The target is a YbgC/FadM family acyl-CoA thioesterase from Actinomycetota. The site is a surface of helices with neighboring strands and a loop, where hydrophobic patches lie among charged side chains. The binder is a nanobody, numbered sequentially along its chain rather than by an antibody scheme. All structures here are computer models, and every binding outcome is a prediction drawn from them, not a measurement.

Target sequence: MAPLRWTFRVRYHECDPQGIVFNAHYVTYFDMTVAEMMREAFPEGGYFGMIETHGVDFVVAELNVRFLASARYDDELELAAEITAVGTTSMQIKVTASRAGELLAEGALRYVWVDAKTWKKTPIPETVLAALEPFRGA

Starting nanobody: EVKLVESGGGLVQPGGSLRLSCAASGSISSLYSIGWYRQTPGKQRDLVADISIFNLKVYGDSVKGRFTISRDNTKNTVYLQMNSLKPEDTAVYYCYGFGKGQEEYWGQGTQVTVSS

Co-folded model of the target and the binder:
Amino acid sequence: MAPLRWTFRVRYHECDPQGIVFNAHYVTYFDMTVAEMMREAFPEGGYFGMIETHGVDFVVAELNVRFLASARYDDELELAAEITAVGTTSMQIKVTASRAGELLAEGALRYVWVDAKTWKKTPIPETVLAALEPFRGA
Amino acid sequence: EVKLVESGGGLVQPGGSLRLSCAASGSISSLYSIGWYRQTPGKQRDLVADISIFNLKVYGDSVKGRFTISRDNTKNTVYLQMNSLKPEDTAVYYCYGFGKGQEEYWGQGTQVTVSS
């Protein structure tokens, strides 16, 4: 159901010597959240089950991140993801990271769907779109 | 459960290249990401490179443009190609994986030494 929500606790090695999360790790946090969405959308094997069953994959084509406030070591982050746009061969997902209701960062990830064997762009299969429909935003 | 084993470390001259490998036992599909950290004595482990389940790659600032991370899912292995090595790259390099249960997996480390 949109948005997909889960929580994550910041680890020591994700932080600079001042205990502030390196900005690059927000990208990883966003990817983990999309992975959880795929696990819910495709209960038989998640992301890899989708590839096996439908013969398609997706790759990140564009990433935009806004850093609004700093996360620190041992913060408990609330991640939320929803699909905001779907094209013929593309998909955009918005992900936010918050701490106790305070928005820390937001990302817009644009994905391109490809044939899993040839790696050429391919239309998103209708069955895949149906599985993802619950995660479309209002 | 995942066990990570590094290989490919060694001694190399400045300007040289090395390729590190991290072989995973167990399913690499249970990881959100897998990558490399490095540590010099007296310092904390620093991010070198990470590759997500969706092939999104991130690099530490000091290695951008010189190092390349890649993954071969058929061999359950992640690679770090290290080019234009500098003495400052001397460190123990650890493979690191982060799993869906929020478990952390660390390899034993492999020494890379860059000296003339």
């Amino acid at each position: 159901m949109a948005p997909l929500r889960w929580t994550f606790r910041v680890r020591y090695h994700e932080c600079d010597p001042q205990g502030i999360v390196f900005n690059a790790h927000y990208v990883t946090y966003f990817d983990m959240t999309v992975a959880e969405m795929m696990r819910e959308a495709f209960p038989e094997g998640g992301y890899f089950g989708m590839i096996e069953t439908h013969g398609v994959d997706f790759v990140v084509a564009e990433l935009n991140v806004r850093f609004l406030a700093s996360a620190r070591y041992d913060d408990e982050l609330e991640l939320a993801a929803e699909i905001t746009a779907v094209g013929t061969t593309s998909m955009q997902i918005k992900v936010t990271a918050s701490r106790a209701g305070e928005l820390l960062a937001e990302g817009a990830l644009r994905y391109v769907w490809v044939d899993a064997k040839t790696w050429k762009k391919t239309p998103i299969p209708e069955t895949v779109l149906a599985a993802l429909e619950p995660f479309r935003g209002a | 459960e995942v066990k990570l084993v590094e290989s490919g470390g060694g001694l190399v001259q400045p300007g040289g290249s090395l390729r590190l490998s991290c072989a995973a036992s167990g399913s690499i599909s249970s990881l959100y990401s897998i990558g490399w950290y490095r540590q010099t004595p007296g310092k904390q482990r620093d991010l070198v490179a990470d590759i997500s389940i969706f092939n999104l790659k991130v690099y530490g600032d000091s290695v951008k443009g010189r190092f390349t991370i890649s993954r071969d899912n058929t061999k359950n292995t992640v690679y770090l190609q290290m080019n234009s090595l500098k003495p400052e790259d001397t460190a123990v390099y650890y493979c690191y994986g982060f799993g869906k249960g929020q478990e952390e997996y660390w390899g034993q480390g492999t020494q890379v030494t860059v000296s003339s």

Each variant carries mutations in the nanobody and is compared with the parent, the best design up to that point.

## Variant 1

Are Y32->V and F54->Y likely to reinforce the interaction with the target? No, they are predicted to undermine it badly.

In the parent, Y32 in CDR1 lies against target M32 and A35 and hydrogen-bonds to E36. F54 in CDR2 fills a mostly hydrophobic patch that includes target V34, Y47 and F58. The variant cannot be placed reliably. Valine cannot make that hydrogen bond, and a hydroxyl may suit the patch poorly.

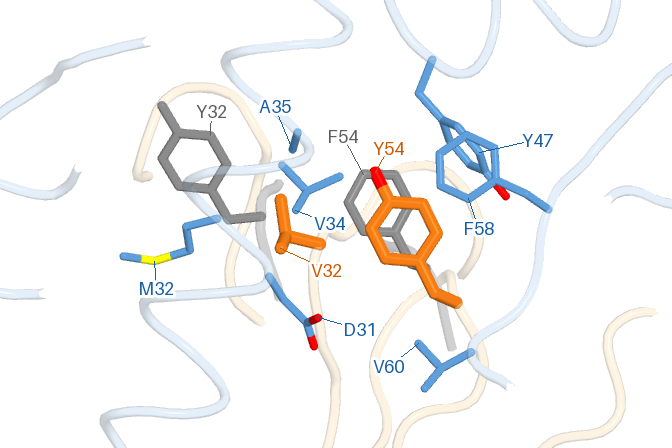
Y32->V and F54->Y near target M32, A35, Y47 and F58, with old side chains gray, new ones orange and target residues blue. These views use one predicted model apiece and draw its polar contacts as dashes; some don't hold up in repeat predictions, and the text doesn't count them.

## Variant 2

Do S33->T and F54->L make a stronger binder, a weaker one, or no change? A stronger one is predicted, and it becomes the parent.

S33 in CDR1 only grazes target T28, whereas threonine, with its extra methyl, reaches target M32. L54 gives up target M38 but keeps the rest of the patch, and binder Y96 gains a hydrogen bond to target R11. A smaller hydrophobe may fit better at 54, though either mutation could be responsible.

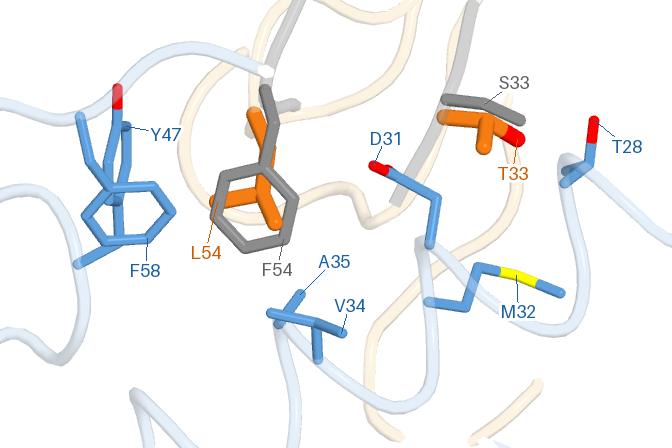
S33->T and F54->L with target T28, M32, V34, Y47 and F58.

## Variant 3

With Y96->S and E104->L, is binding tightened or loosened? Greatly loosened, going by the prediction.

Both positions are in CDR3. Y96 hydrogen-bonds to target R11 and H13, and E104 forms a salt bridge with R11. No convincing complex emerges, plausibly because serine is too short and leucine has no charge to offer arginine.

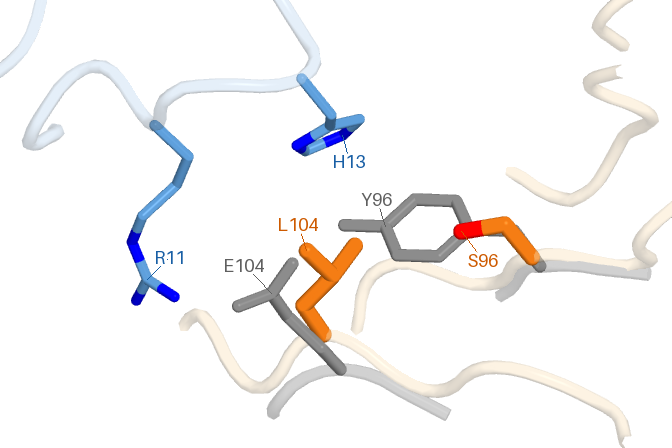
Y96->S and E104->L beside target R11 and H13.

## Variant 4

Does binding get worse or better with L56->T and Y96->L? Far worse, the model suggests.

L56 in CDR2 rests on target V27 and D31, and threonine offers less hydrophobic surface. Leucine at 96 cannot supply tyrosine's hydrogen bonds. Either loss could matter, but the variant's position is too uncertain to tell.

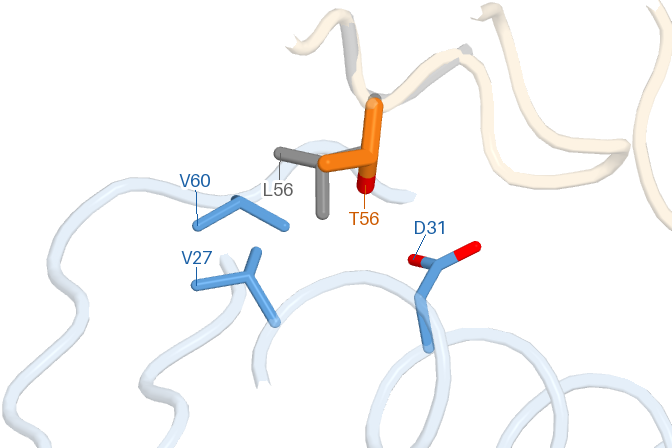
L56->T near target V27, D31 and V60, with the variant laid onto the parent's pose.

## Variant 5

Should L54->F and F98->Y reinforce the interaction? No, it is expected to weaken.

Phenylalanine at 54 regains target M38, and Y98 in CDR3 touches target F8, R11 and M32 just as F98 does. Binder T33 slips from target M32 to T28. These contacts do not clearly explain the decline, although the added hydroxyl finds no hydrogen bond.

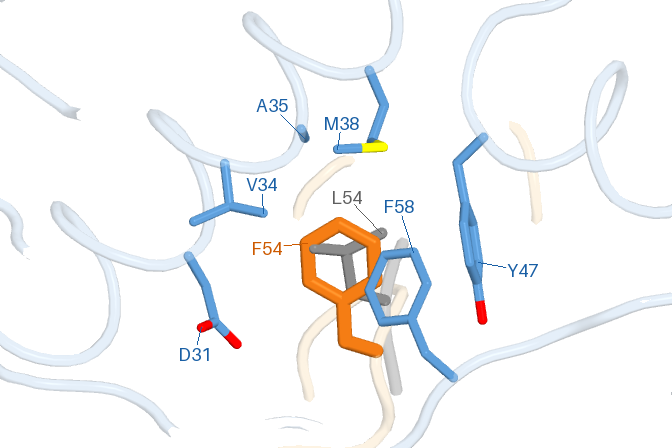
L54->F among target V34, A35, M38, Y47 and F58.

## Variant 6

Where do S52->H and L56->R belong: stronger, weaker or unchanged? Much weaker, as modeled.

S52 in CDR2 hydrogen-bonds to target D31, with L56 lying against that same aspartate and V27. A nearby acid might seem to invite basic side chains, yet no dependable pose results. Histidine may be too bulky, and arginine replaces a hydrophobic contact with a charge.

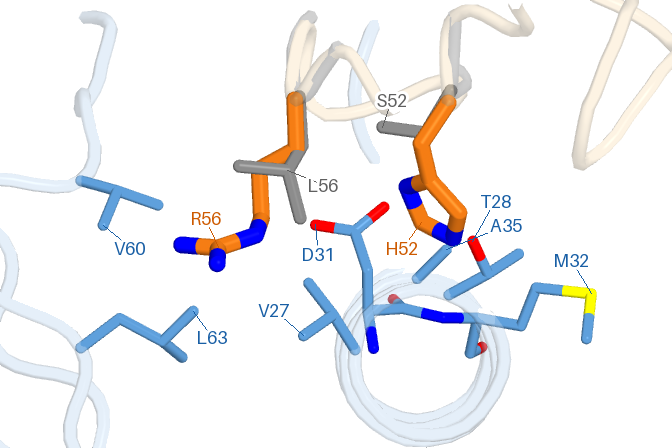
S52->H and L56->R near target V27, T28 and D31, with the variant laid onto the parent's pose.

## Variant 7

Do F98->M and Q102->R tighten or loosen binding? They loosen it, by the look of the model.

M98 keeps target M32 but loses F8 and R11. In CDR3, R102 trades glutamine's hydrogen bond to the target T7 backbone for one to the R9 backbone, and adds a salt bridge with E14. It also brings positive charge close to target R11, which loses its bond to binder Y96. Disturbing R11 may cost more than the new contacts repay.

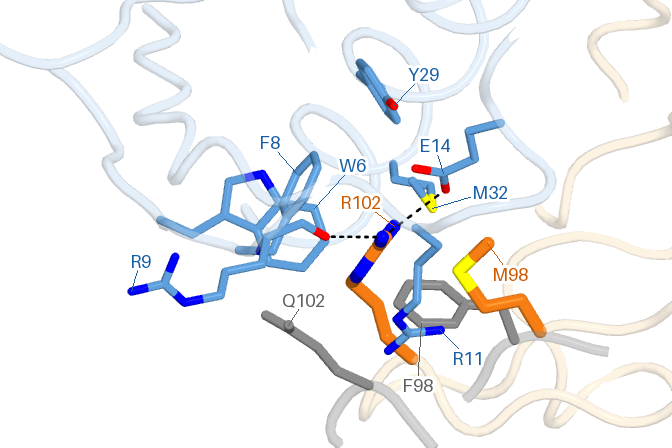
F98->M and Q102->R with target F8, R9, R11, E14 and M32.

## Variant 8

Is binding better or worse with L54->D and V58->S? It is predicted to be much worse.

Aspartate puts a negative charge where L54 meets hydrophobic side chains and the acidic target D31. V58 in CDR2 only brushes target A24, V27 and T28, so aspartate is the likelier problem. The model finds no trustworthy arrangement to confirm this.

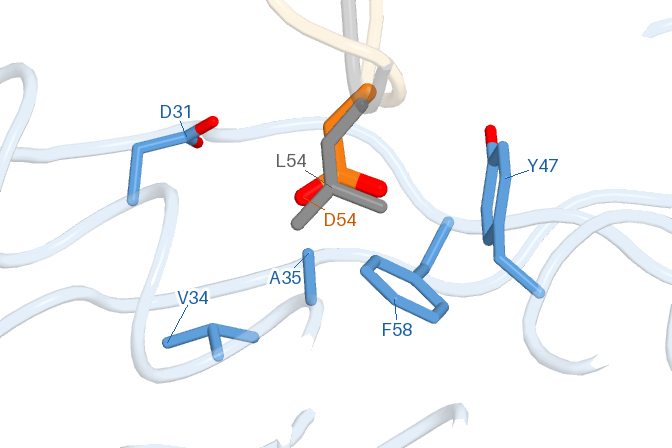
L54->D near target D31, V34, Y47 and F58, with the variant laid onto the parent's pose.

## Variant 9

Is the interaction likely to be reinforced by I53->F and E104->S? No, the computed binding falls sharply.

I53 in CDR2 touches target F48, and phenylalanine extends that contact to A35 and Y47. Serine at 104, however, loses the salt bridge and scarcely reaches target R11. The lost charge pair may outweigh the extra packing, or the ring may itself be a poor fit.

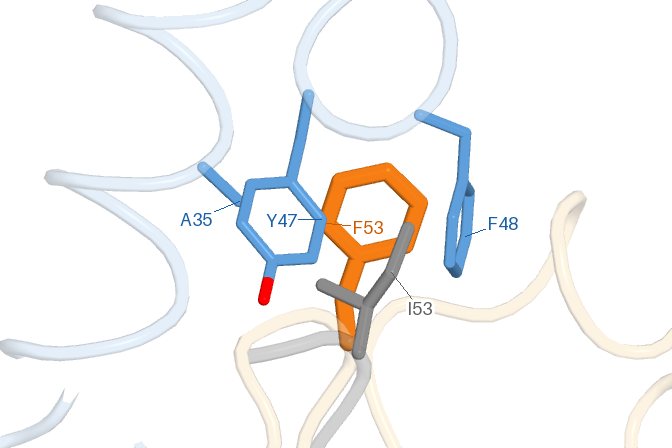
I53->F against target A35, Y47 and F48.

## Variant 10

Stronger binder, weaker binder or no change: which describes S52->Y with F98->V? A far weaker binder is predicted.

Tyrosine replaces the small serine bonded to target D31, and valine shortens the side chain covering target R11 and M32. The variant has no credible placement, which could reflect crowding at 52, a gap at 98, or both.

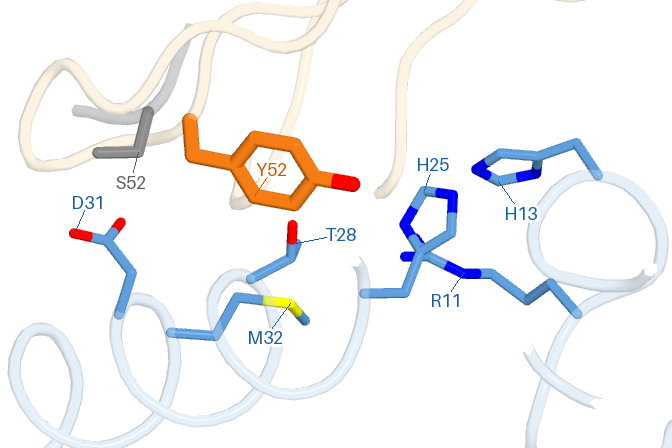
S52->Y near target T28, D31 and M32.

## Variant 11

With V58->A and Y96->S, does binding tighten or loosen? In the prediction it loosens greatly.

Neither new residue keeps a stable contact with the target. V58 has little to lose, while Y96 gives up its stacking on target H13 and its hydrogen bonds to H13 and R11. The tyrosine therefore seems the larger loss.

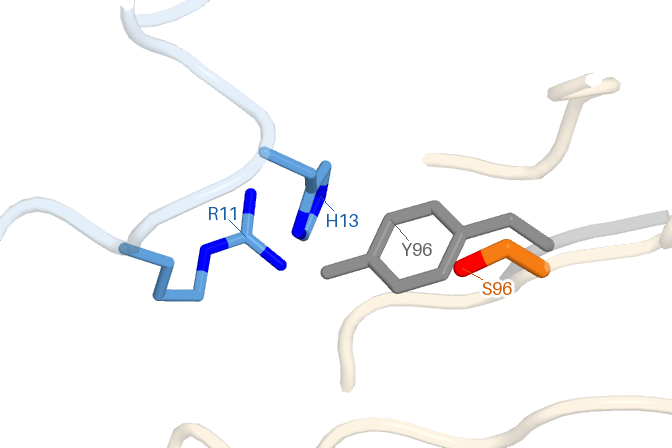
Y96->S beside target R11 and H13.

## Variant 12

Do Y32->D and S52->R make binding worse or better? Far worse, according to the model.

Y32 covers target W6, M32 and A35 and hydrogen-bonds to E36, which an aspartate would tend to repel. Arginine could in principle pair with target D31, but may not fit in serine's place. The modeled complex is too uncertain to separate these ideas.

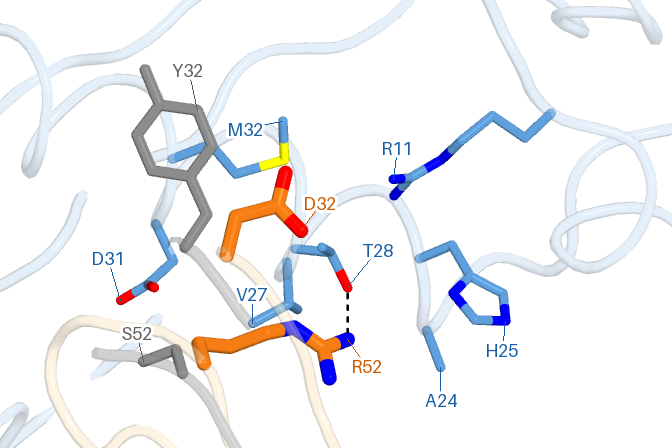
Y32->D and S52->R near target T28, D31 and M32.

## Variant 13

Are S29->R and V58->I likely to reinforce the interaction? Yes, it is predicted to strengthen, and this variant becomes the parent.

R29 in CDR1 keeps serine's contact with target F48 and reaches far enough for a salt bridge with target E52. Isoleucine, one carbon larger than valine, turns a glancing contact into packing against target A24 and V27. Both gains plausibly contribute.

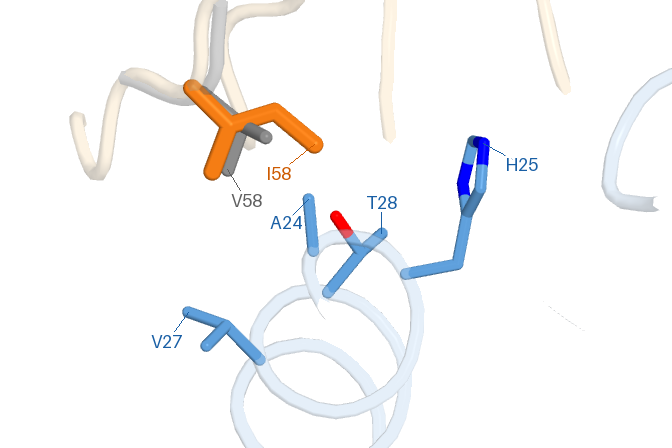
V58->I with target A24, H25, V27 and T28.

## Variant 14

Do L54->F and L56->R give a stronger, weaker or unchanged binder? A much weaker one is expected.

The nanobody shifts, and both positions lose their hold: 54 on the patch around target Y47 and F58, and 56 on target V27, D31 and V60. Since phenylalanine fits at 54 in earlier models, arginine is the likelier cause.

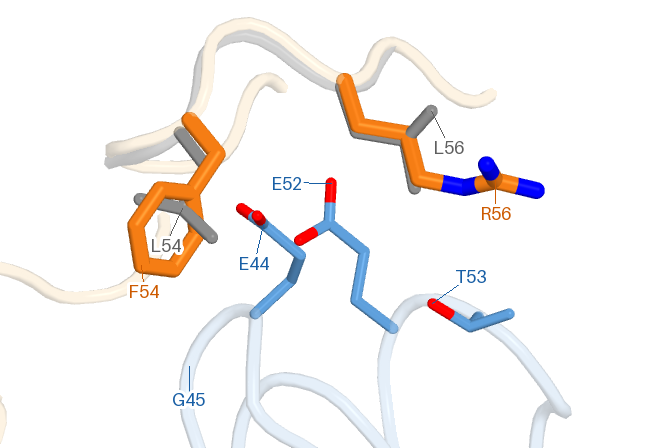
L54->F and L56->R with target E44, G45, E52 and T53, the parent laid onto the new pose.

## Variant 15

With R29->K and K100->R, is binding tightened or loosened? Seemingly neither, as the prediction is about level, and the parent stays.

K29 still touches target F48 but drops the salt bridge to E52. In CDR3, K100 hardly meets the target, whereas R100 pairs with target E36 while sitting close to the like-charged R39. The gains and losses may cancel.

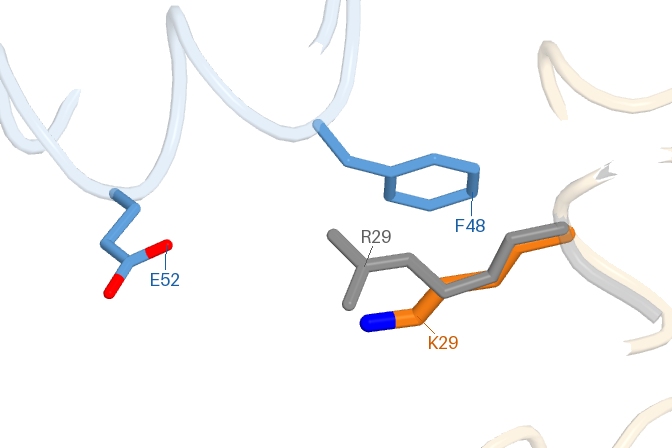
R29->K beside target F48 and E52.

## Variant 16

Does binding improve or worsen with R29->S and I53->Y? It worsens greatly in the model.

S29 loses both target F48 and the salt bridge with E52, and Y53 leaves F48 for D31. Earlier parents reach F48 with serine at 29, so the bulky tyrosine may be what displaces these loops.

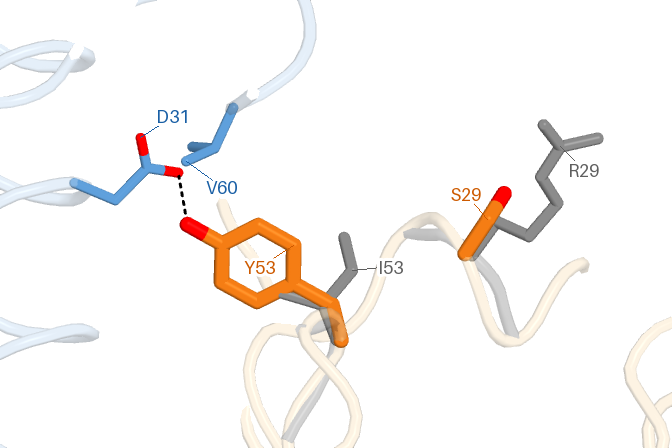
R29->S and I53->Y with target D31 and V60, the parent laid onto the new pose.

## Variant 17

Should S52->T and F98->L reinforce the interaction? Yes, stronger binding is predicted, making this the new parent.

T52 preserves the hydrogen bond to target D31 and adds packing against T28 and D31, while the backbone of binder L54 gains its own bond to D31. L98 meets target R11 and M32 as phenylalanine does. The contacts point toward threonine, but neither mutation is tested alone.

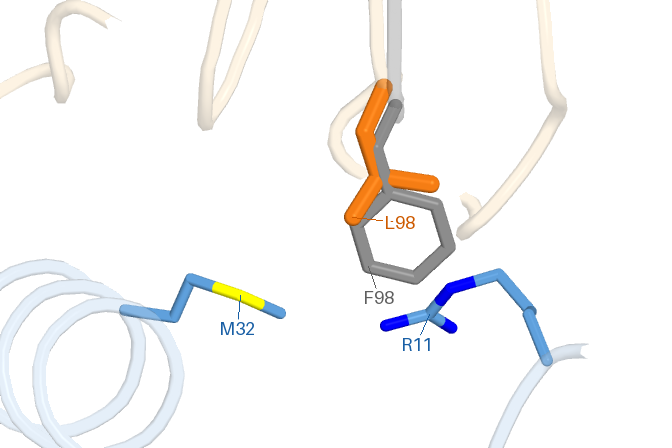
F98->L against target R11 and M32.

## Variant 18

Is the nanobody with L98->S and Q102->S stronger, weaker or unchanged? Weaker, by prediction.

S98 gains a hydrogen bond to target R11 but gives up packing on R11 and M32. S102 loses glutamine's bond to the target T7 backbone and its contact with F8. Both serines seem too short to cover this surface.

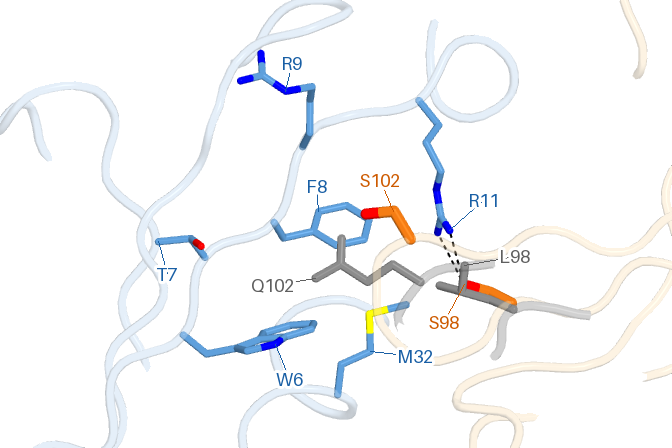
L98->S and Q102->S with target T7, F8, R11 and M32.

## The resulting design

Variant 17 is the best overall, carrying S29->R, S33->T, S52->T, F54->L, V58->I and F98->L. Its modeled interface is confident, and its predicted binding is far better than that of the starting nanobody.

Final sequence: EVKLVESGGGLVQPGGSLRLSCAASGSIRSLYTIGWYRQTPGKQRDLVADITILNLKIYGDSVKGRFTISRDNTKNTVYLQMNSLKPEDTAVYYCYGLGKGQEEYWGQGTQVTVSS

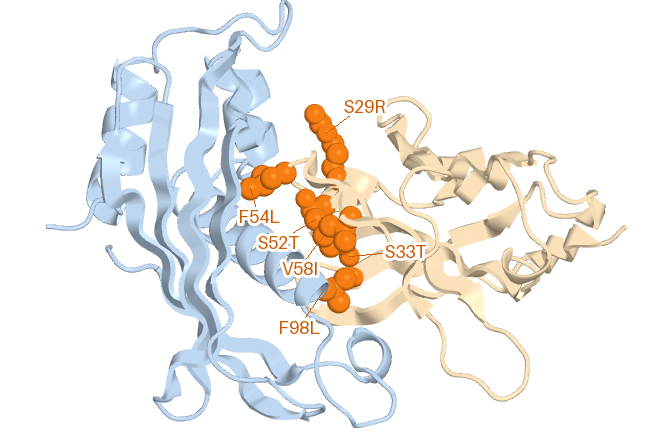
The whole final complex, with the target pale blue, the binder pale orange and side chains that differ from the start as orange spheres.

## What this target wants

Because the mutations come in pairs, preferences at single positions are inferences. In CDR2, the predictions favor a small hydroxyl side chain at 52, preferably threonine, to bond with target D31. Around it they favor aliphatic residues: I53 on target F48, L54 in the patch of target V34, Y47 and F58, L56 near target V60, and I58 on target V27.

In CDR1, they favor arginine at 29 to reach target E52, and Y32 to cover target M32 and bond with E36. In CDR3, they favor keeping Y96 and E104 against target H13 and R11, a hydrophobe such as leucine at 98, and Q102 along the target strand at T7.

The predictions argue against bulky residues at 52, aromatic rings at 53, charges at 54 or 56, extra positive charge beside target R11, and replacing Y32, Y96 or E104. They favor modest changes that refine the fit while preserving these polar anchors.